# Minibinder variants against the Paenibacillus CARDB protein

The target was the CARDB protein from Paenibacillus.

Target sequence: MTLVKYSTGPVENAINTVTVPGESRTFFAKAVNNGSSNATVRVRLFRLNGAKTLVSTFTFTLAPGSSSFRVLNVANLVQFEVEYTTNSEHVLVSGWGKNATGRLVAAHRFSPTELAKKSFGKHSKHYKHYKHYKKH

Starting binder sequence: SAEEALAAARQIIREAFTEAGVDDEEGFERLVALAREAKERKSVALYQQVFQLTDEYGSQLSEEKLFRLVDLLEN

Folding the sequences together gives this model.
């Protein structure tokens, strides 16, 4: 099984006011399944304040050709990271910040190519346990 | 076989609970029962209930174990 991770990396969100331009209150973590089988996506929101602390987790399944999203509460997070994990290379993900009036915050837009990607399948080939368990 | 996959799923959930230090036998049996029903009926709604239950344990349950469970249920 191959797991794929995507991350925004650290996101600056505003320091200390309710009216600072460019502050997001919500973050729309979006996914679409372009594959031919069900795919599972986990979205994790982390607060960054010198430590990386889990704030929330959402896990969901996408049927082939379907899309979904989860709304993450990023209000009052001065710095945060959003991480996506999926078991399919055919899932595309994106992230979109919105301010208090529901308008997109351009600085908090993450297209699929702007997200840092890590795939675990190739490095797992050094793992002997896959050969032990799959034994083809 | 489906019974072998369900036995493997039960073991994965047990290992995840043990690794996380979760001592909740009622929660364990609930998750196992939901996983069995989800696999038998192939119901997206039941898969969502499995995920909701695992998400309630937050970061206590290993992400690797979650996705291994998903693989067993969907195959």

All structures and binding effects described here came from computation, not from measurement.

## 1. L66F

The first candidate carried L66F in helix 4 of the binder, where leucine had rested against the target's R42 and T59. The mutation was predicted to diminish binding. The candidate could not be placed reliably on the target, so any reason is tentative: in this sequence, the larger, stiffer ring may have lacked room.

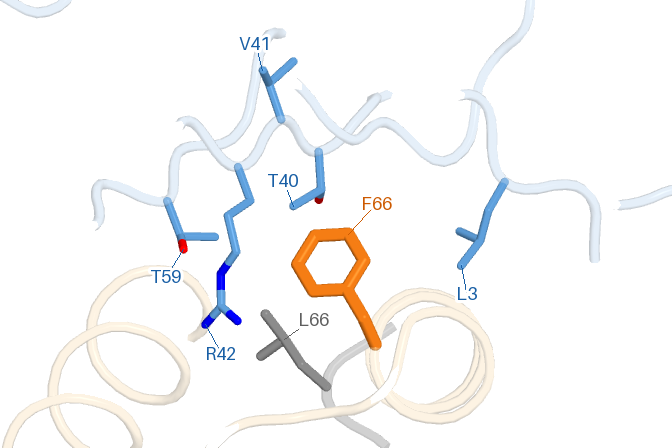
L66F overlaid on the parent's pose, with the old side chain gray, the new one orange, and target residues L3, T40, V41, R42 and T59 blue. The close-ups each come from a single predicted structure, whose polar contacts are dashed; the text counts only contacts that most of the models share.

## 2. E63Y

E63Y replaced a helix 4 glutamate that formed a salt bridge with target K5, packed against and hydrogen-bonded to target T85, and lay near the target's like-charged E83. This candidate was inferior by the score, and its binding geometry was uncertain. Losing the charge that paired with K5 may have outweighed any relief from repulsion by E83.

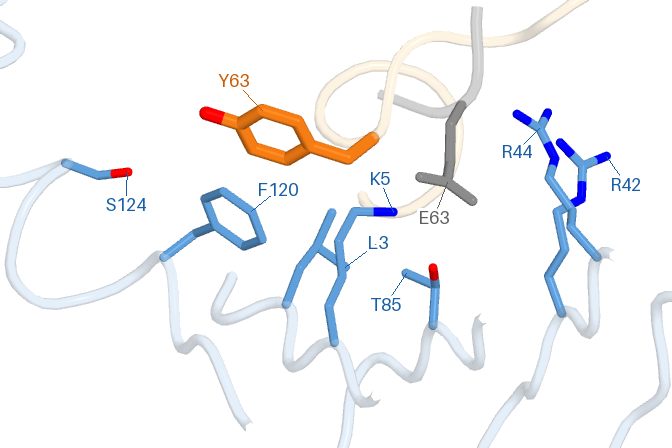
E63Y overlaid on the parent's pose, with target residues including K5, R42, R44 and T85.

## 3. Y47W and L66F

Y47W enlarged a helix 3 residue with no persistent target contact, while L66F again replaced the leucine lying against target R42 and T59. Together they were predicted to diminish binding. No dependable complex emerged, and the result showed only that tryptophan at binder position 47 did not rescue L66F.

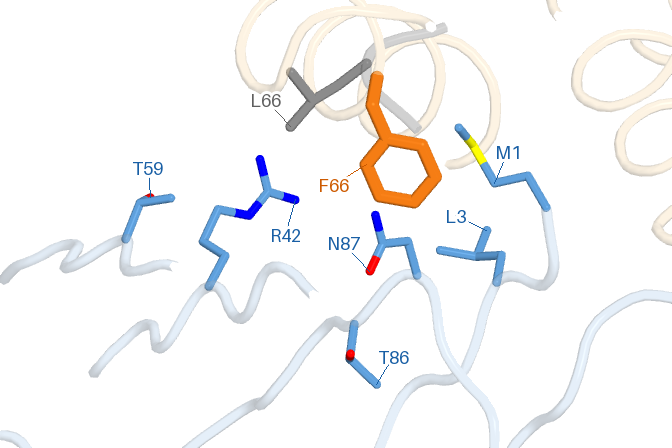
L66F with target residues M1, L3, R42, T59, T86 and N87.

## 4. F51Y

F51Y added a hydroxyl to the helix 3 ring that leaned on target T59. By the score, the candidate was inferior to the parent sequence. Its position on the target was unresolved. A hydroxyl is costly to bury without a hydrogen-bond partner, which could have been the difficulty.

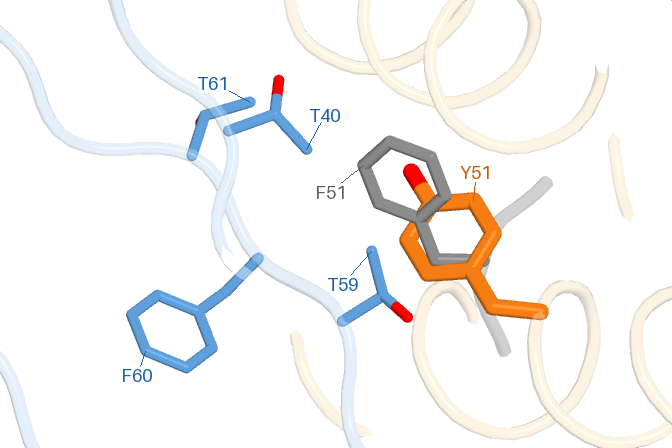
F51Y with target residues T40, T59, F60 and T61.

## 5. D55N and L66F

D55N neutralized the helix 3 aspartate that formed a salt bridge with target R42, and L66F changed the leucine touching that same arginine and target T59. The pair was predicted to diminish binding and gave no trustworthy arrangement of the chains. Removing the charge plausibly hurt, but L66F had been unfavorable alone, so the effect of D55N could not be separated.

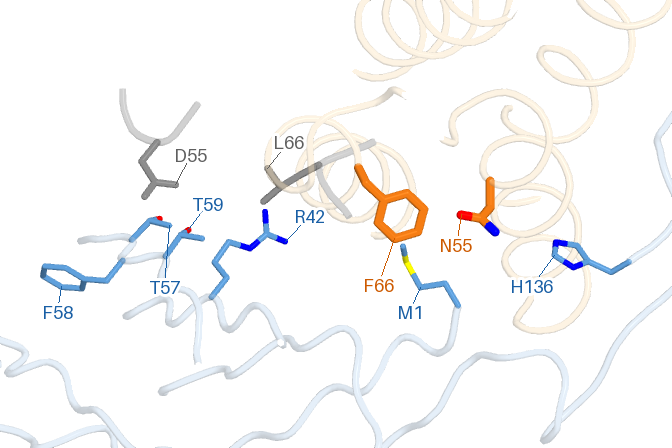
L66F and D55N with target residues including R42, T57, F58 and T59.

## 6. Q48A and F67V

Q48A shortened a helix 3 glutamine that only grazed target T59, F60, T61 and R70. F67V removed a helix 4 ring nestled against target M1, L3, T40, T85, T86 and N87. The candidate proved inferior by the score, with no well-defined binding mode. Valine probably could not cover the broad patch under the phenylalanine, although neither mutation was tested alone.

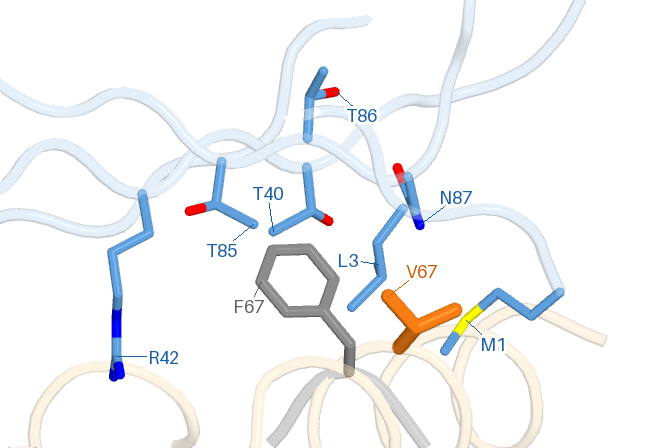
F67V overlaid on the parent's pose, with target residues M1, L3, T40, R42, T85, T86 and N87.

## 7. S59V and L66Y

S59V altered a binder loop serine that had no lasting target contact, and L66Y put tyrosine in place of the leucine beside target R42 and T59. These mutations were predicted to diminish binding, so the starting binder remained the parent sequence. The modelled complex was too uncertain to interpret; either a bulky polar ring or a branched residue in the loop might have been responsible.

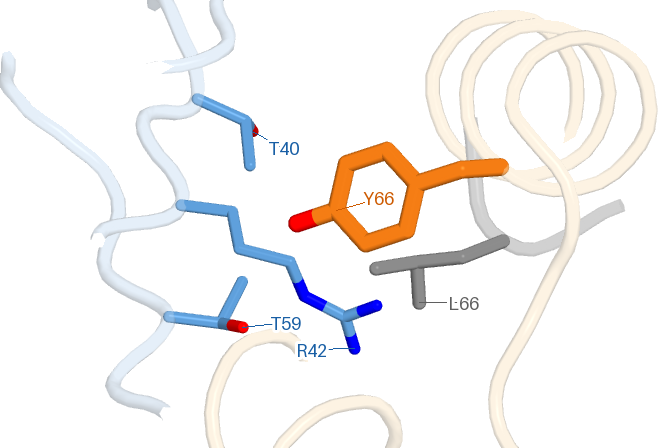
L66Y overlaid on the parent's pose, with target residues T40, R42 and T59.

## 8. Y47W and E63D

Y47W, at the helix 3 position without a steady partner, was combined with E63D, which shortened the acidic side chain contacting target K5 and T85. This candidate was far superior by the score and became the parent sequence.

Binder W47 still made no consistent contact. D63 kept the salt bridge to target K5 and the hydrogen bond to T85, stayed near E83, and added salt bridges to target R42 and R44. Binder D55 also gained packing against target F58 and T59, and the backbone of binder L61 gained a hydrogen bond to target R44. The shorter acid probably fitted the cluster of positive charges better, though a contribution from Y47W could not be excluded.

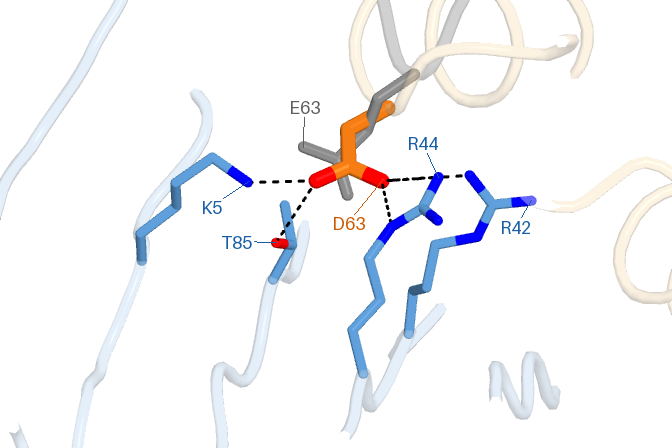
E63D with target residues K5, R42, R44 and T85.

## 9. F51T

F51T removed the helix 3 ring, which in the new parent sequence lay against target T40, T59 and F60. The mutation was predicted to diminish binding. Threonine merely brushed T59, binder D55 lost its packing on target F58 and T59, and binder D63 lost its salt bridge to target R44. The small side chain apparently could not span the strand surface, which may have loosened contacts further along.

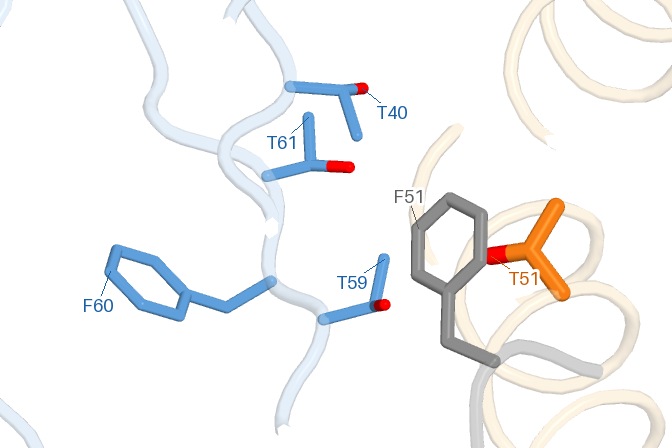
F51T with target residues T40, T59, F60 and T61.

## 10. L61K

L61K changed a binder loop residue whose backbone hydrogen-bonded to target R42 and R44. By the score, the result was far inferior. The binder adopted a different pose, in which K61 had no stable contact with the target. A positive charge was probably unwelcome near these arginines, and leucine may also have helped to hold the loop in shape.

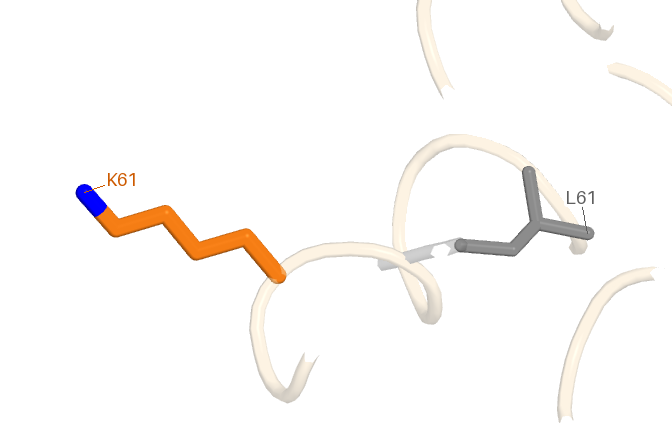
L61K with the parent binder overlaid on the candidate's pose and no target residue near enough to draw.

## 11. L66F

L66F was made again, now in the parent sequence carrying W47 and D63, where the leucine still touched target R42 and T59. It was predicted to boost binding and was carried forward.

F66 packed against the same residues, but its neighbors changed. Binder D55 gained packing on target R42 and a hydrogen bond to target T57, and the backbone of binder G58 bonded to R42. Meanwhile, binder F51 lost its packing on target T40, T59 and F60. L66F had been unfavorable both alone and with Y47W, and this candidate differed from candidate 3 only by E63D. The aspartate may therefore have positioned R42, or the binder as a whole, so that the ring could fit.

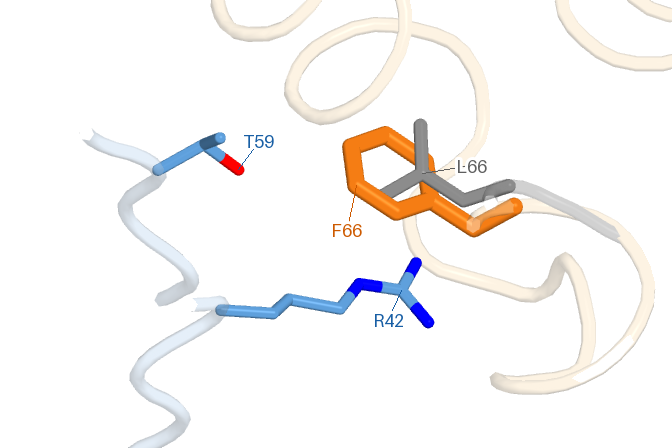
L66F with target residues R42 and T59.

## 12. E74M

Near the end of helix 4, E74M replaced a glutamate that hydrogen-bonded to target T40. The candidate was superior by the score and took over as the parent sequence. M74 settled against N38 in a target loop, and binder W47 now reached N38 as well. A flexible, uncharged side chain packing at this edge was probably worth more than a hydrogen bond for which water could compete.

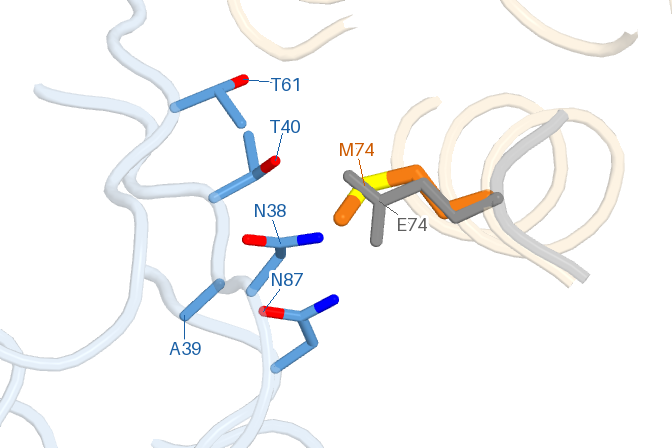
E74M with target residues N38, A39, T40, T61 and N87.

## 13. Q52M and V70N

Q52M replaced a helix 3 glutamine that hydrogen-bonded to both the backbone and side chain of target T59. V70N replaced a helix 4 valine resting on target T40. The combination was predicted to diminish binding sharply.

M52 made no sustained contact, while N70 hydrogen-bonded to T40. Binder D55 lost its packing on target R42 and T57 and its hydrogen bond to T57. New contacts from binder F66 to target T40 and from the binder's L61 backbone to target R44 did not compensate. Losing the glutamine's polar hold on the strand was a plausible cause, but the mutations were not tested separately.

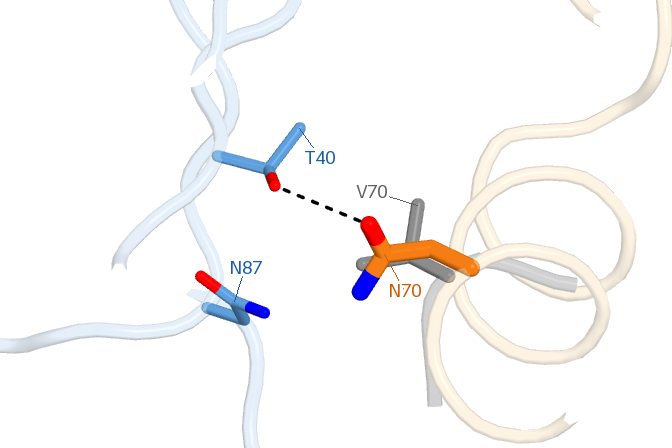
V70N with target residues T40 and N87.

## 14. F51T

F51T was repeated in a parent sequence whose F51 only skimmed target T40, T59 and T61. This candidate was far inferior by the score. Threonine made faint contact with T59, binder Q52 lost its hydrogen bond to the T59 backbone, and binder D55 lost its packing on target R42 and its bond to target T57. The ring's own light contacts did not explain so large an effect; it may have braced its helix 3 neighbors.

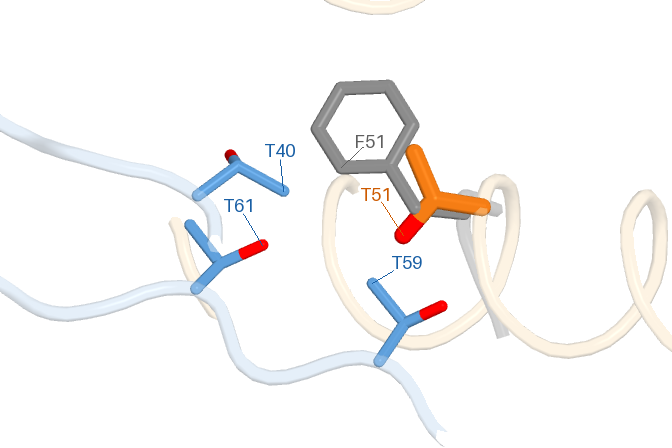
F51T with target residues T40, T59 and T61.

## 15. L61R

L61R introduced arginine at the binder loop position whose backbone bonded to target R42. It was predicted to diminish binding greatly. R61 kept that bond, but the one between the backbone of binder G58 and R42 disappeared, a modest change for such a large effect. As with lysine, repulsion from the target's arginines or loss of leucine's support for the loop may have contributed.

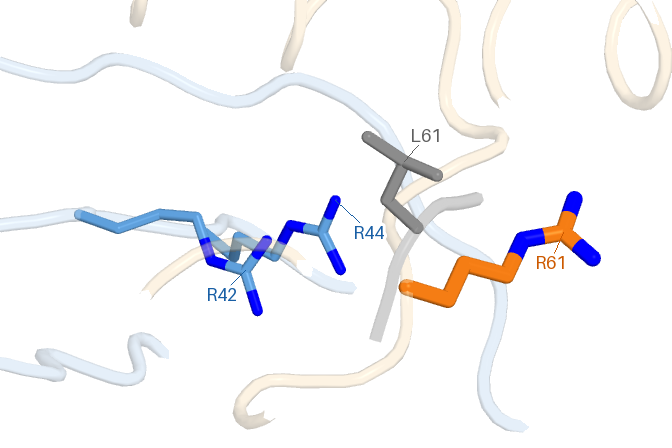
L61R with target residues R42 and R44.

## 16. D63K

D63K reversed the charge of the helix 4 aspartate, which paired with target K5 and R42, packed against and hydrogen-bonded to target T85, and sat close to target E83. The candidate was far inferior by the score and could not be positioned with confidence. Lysine might in principle have paired with E83, but the surrounding positive charges probably dominated, consistent with the result for E63Y.

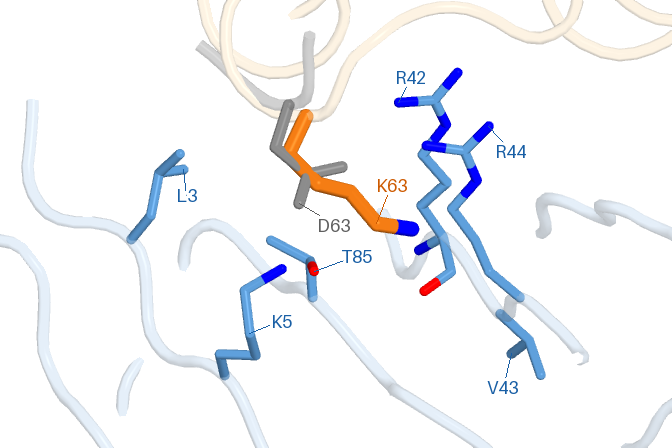
D63K overlaid on the parent's pose, with target residues including K5, R42, R44 and T85.

## 17. F51N

F51N put a small amide in place of the helix 3 ring that lightly touched target T40, T59 and T61. The mutation was predicted to diminish binding by a wide margin.

N51 packed on T59 and hydrogen-bonded to T61, and binder D55 and L61 gained contacts too. However, binder V44 came away from target T61, binder W47 left target N38, and binder Q48 lost its bond to the target's T59 backbone. As with threonine, removing the ring seemed to change how helix 3 sat, and new hydrogen bonds did not make up for it.

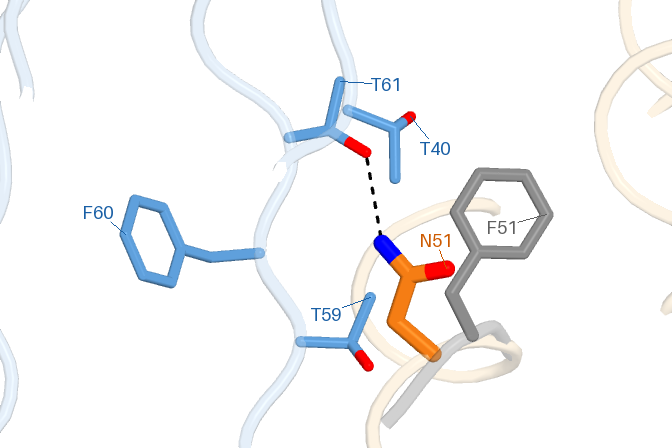
F51N with target residues T40, T59, F60 and T61.

## 18. F67H

F67H placed a smaller, more polar ring in helix 4, where phenylalanine covered target M1, L3, T40, R42, T85, T86 and N87. By the score, this candidate was far inferior. Histidine touched only target M1, T2 and L3, and binder D63 lost its hydrogen bond to target T85, although the binder's L61 backbone gained one to target R44. In line with the candidate containing F67V, the patch appeared to need a large nonpolar ring.

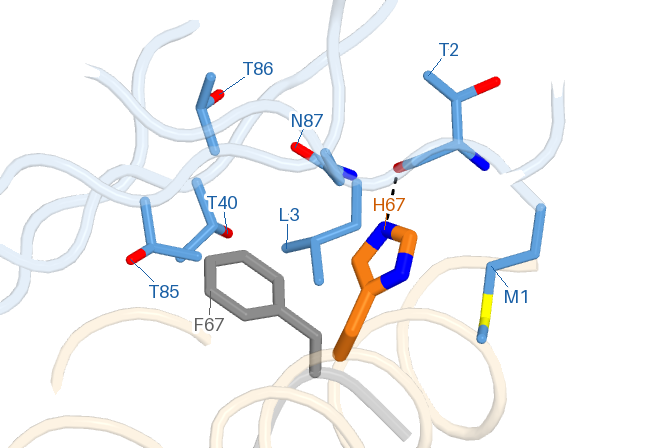
F67H with target residues M1, T2, L3, T40, T85, T86 and N87.

## The final design and what the predictions favored

Candidate 12 was the best overall. It carried Y47W, E63D, L66F and E74M, was far superior to the starting binder by the score, and had a confidently predicted interface.

Final binder sequence: SAEEALAAARQIIREAFTEAGVDDEEGFERLVALAREAKERKSVALWQQVFQLTDEYGSQLSDEKFFRLVDLLMN

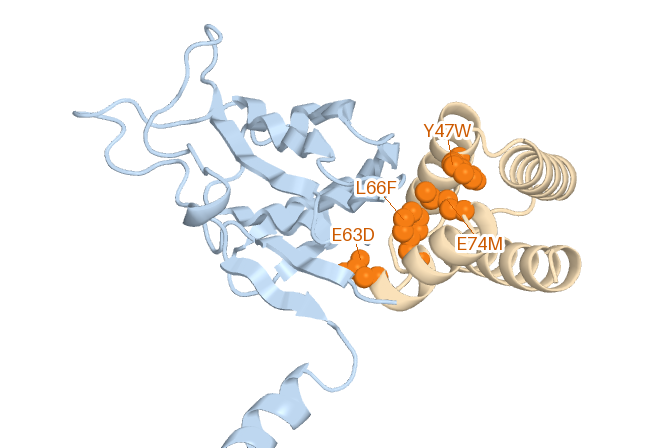
The final complex, with the target pale blue, the binder pale orange and the side chains that differ from the start shown as orange spheres.

The predictions favored a binder that laid helices 3 and 4 across the target's strands and met its basic residues with acids. Aspartate was preferred at binder position 63, pairing with target K5 and R42, while binder D55 engaged target R42 and T57. Between the helices, binder G58, S59 and L61 offered backbone hydrogen bonds to target R42 or R44. The binder's glutamines Q48 and Q52 supplied further hydrogen bonds along the target strand containing T59 and T61.

Around these polar contacts, the predictions favored nonpolar side chains: phenylalanine at binder position 67 for the broad patch around target L3 and T85, phenylalanine at 51 even when its direct contacts were light, and methionine at 74 against target N38. Binder V70 and W47 added packing on target T40 and N38, respectively, though their separate value was not established. Phenylalanine at binder position 66 was favored only once D63 was present.

The changes to avoid, according to the predictions, were a positive charge at binder position 61 or 63, loss of the acid at 63, and smaller or more polar replacements for the phenylalanines at 51 and 67.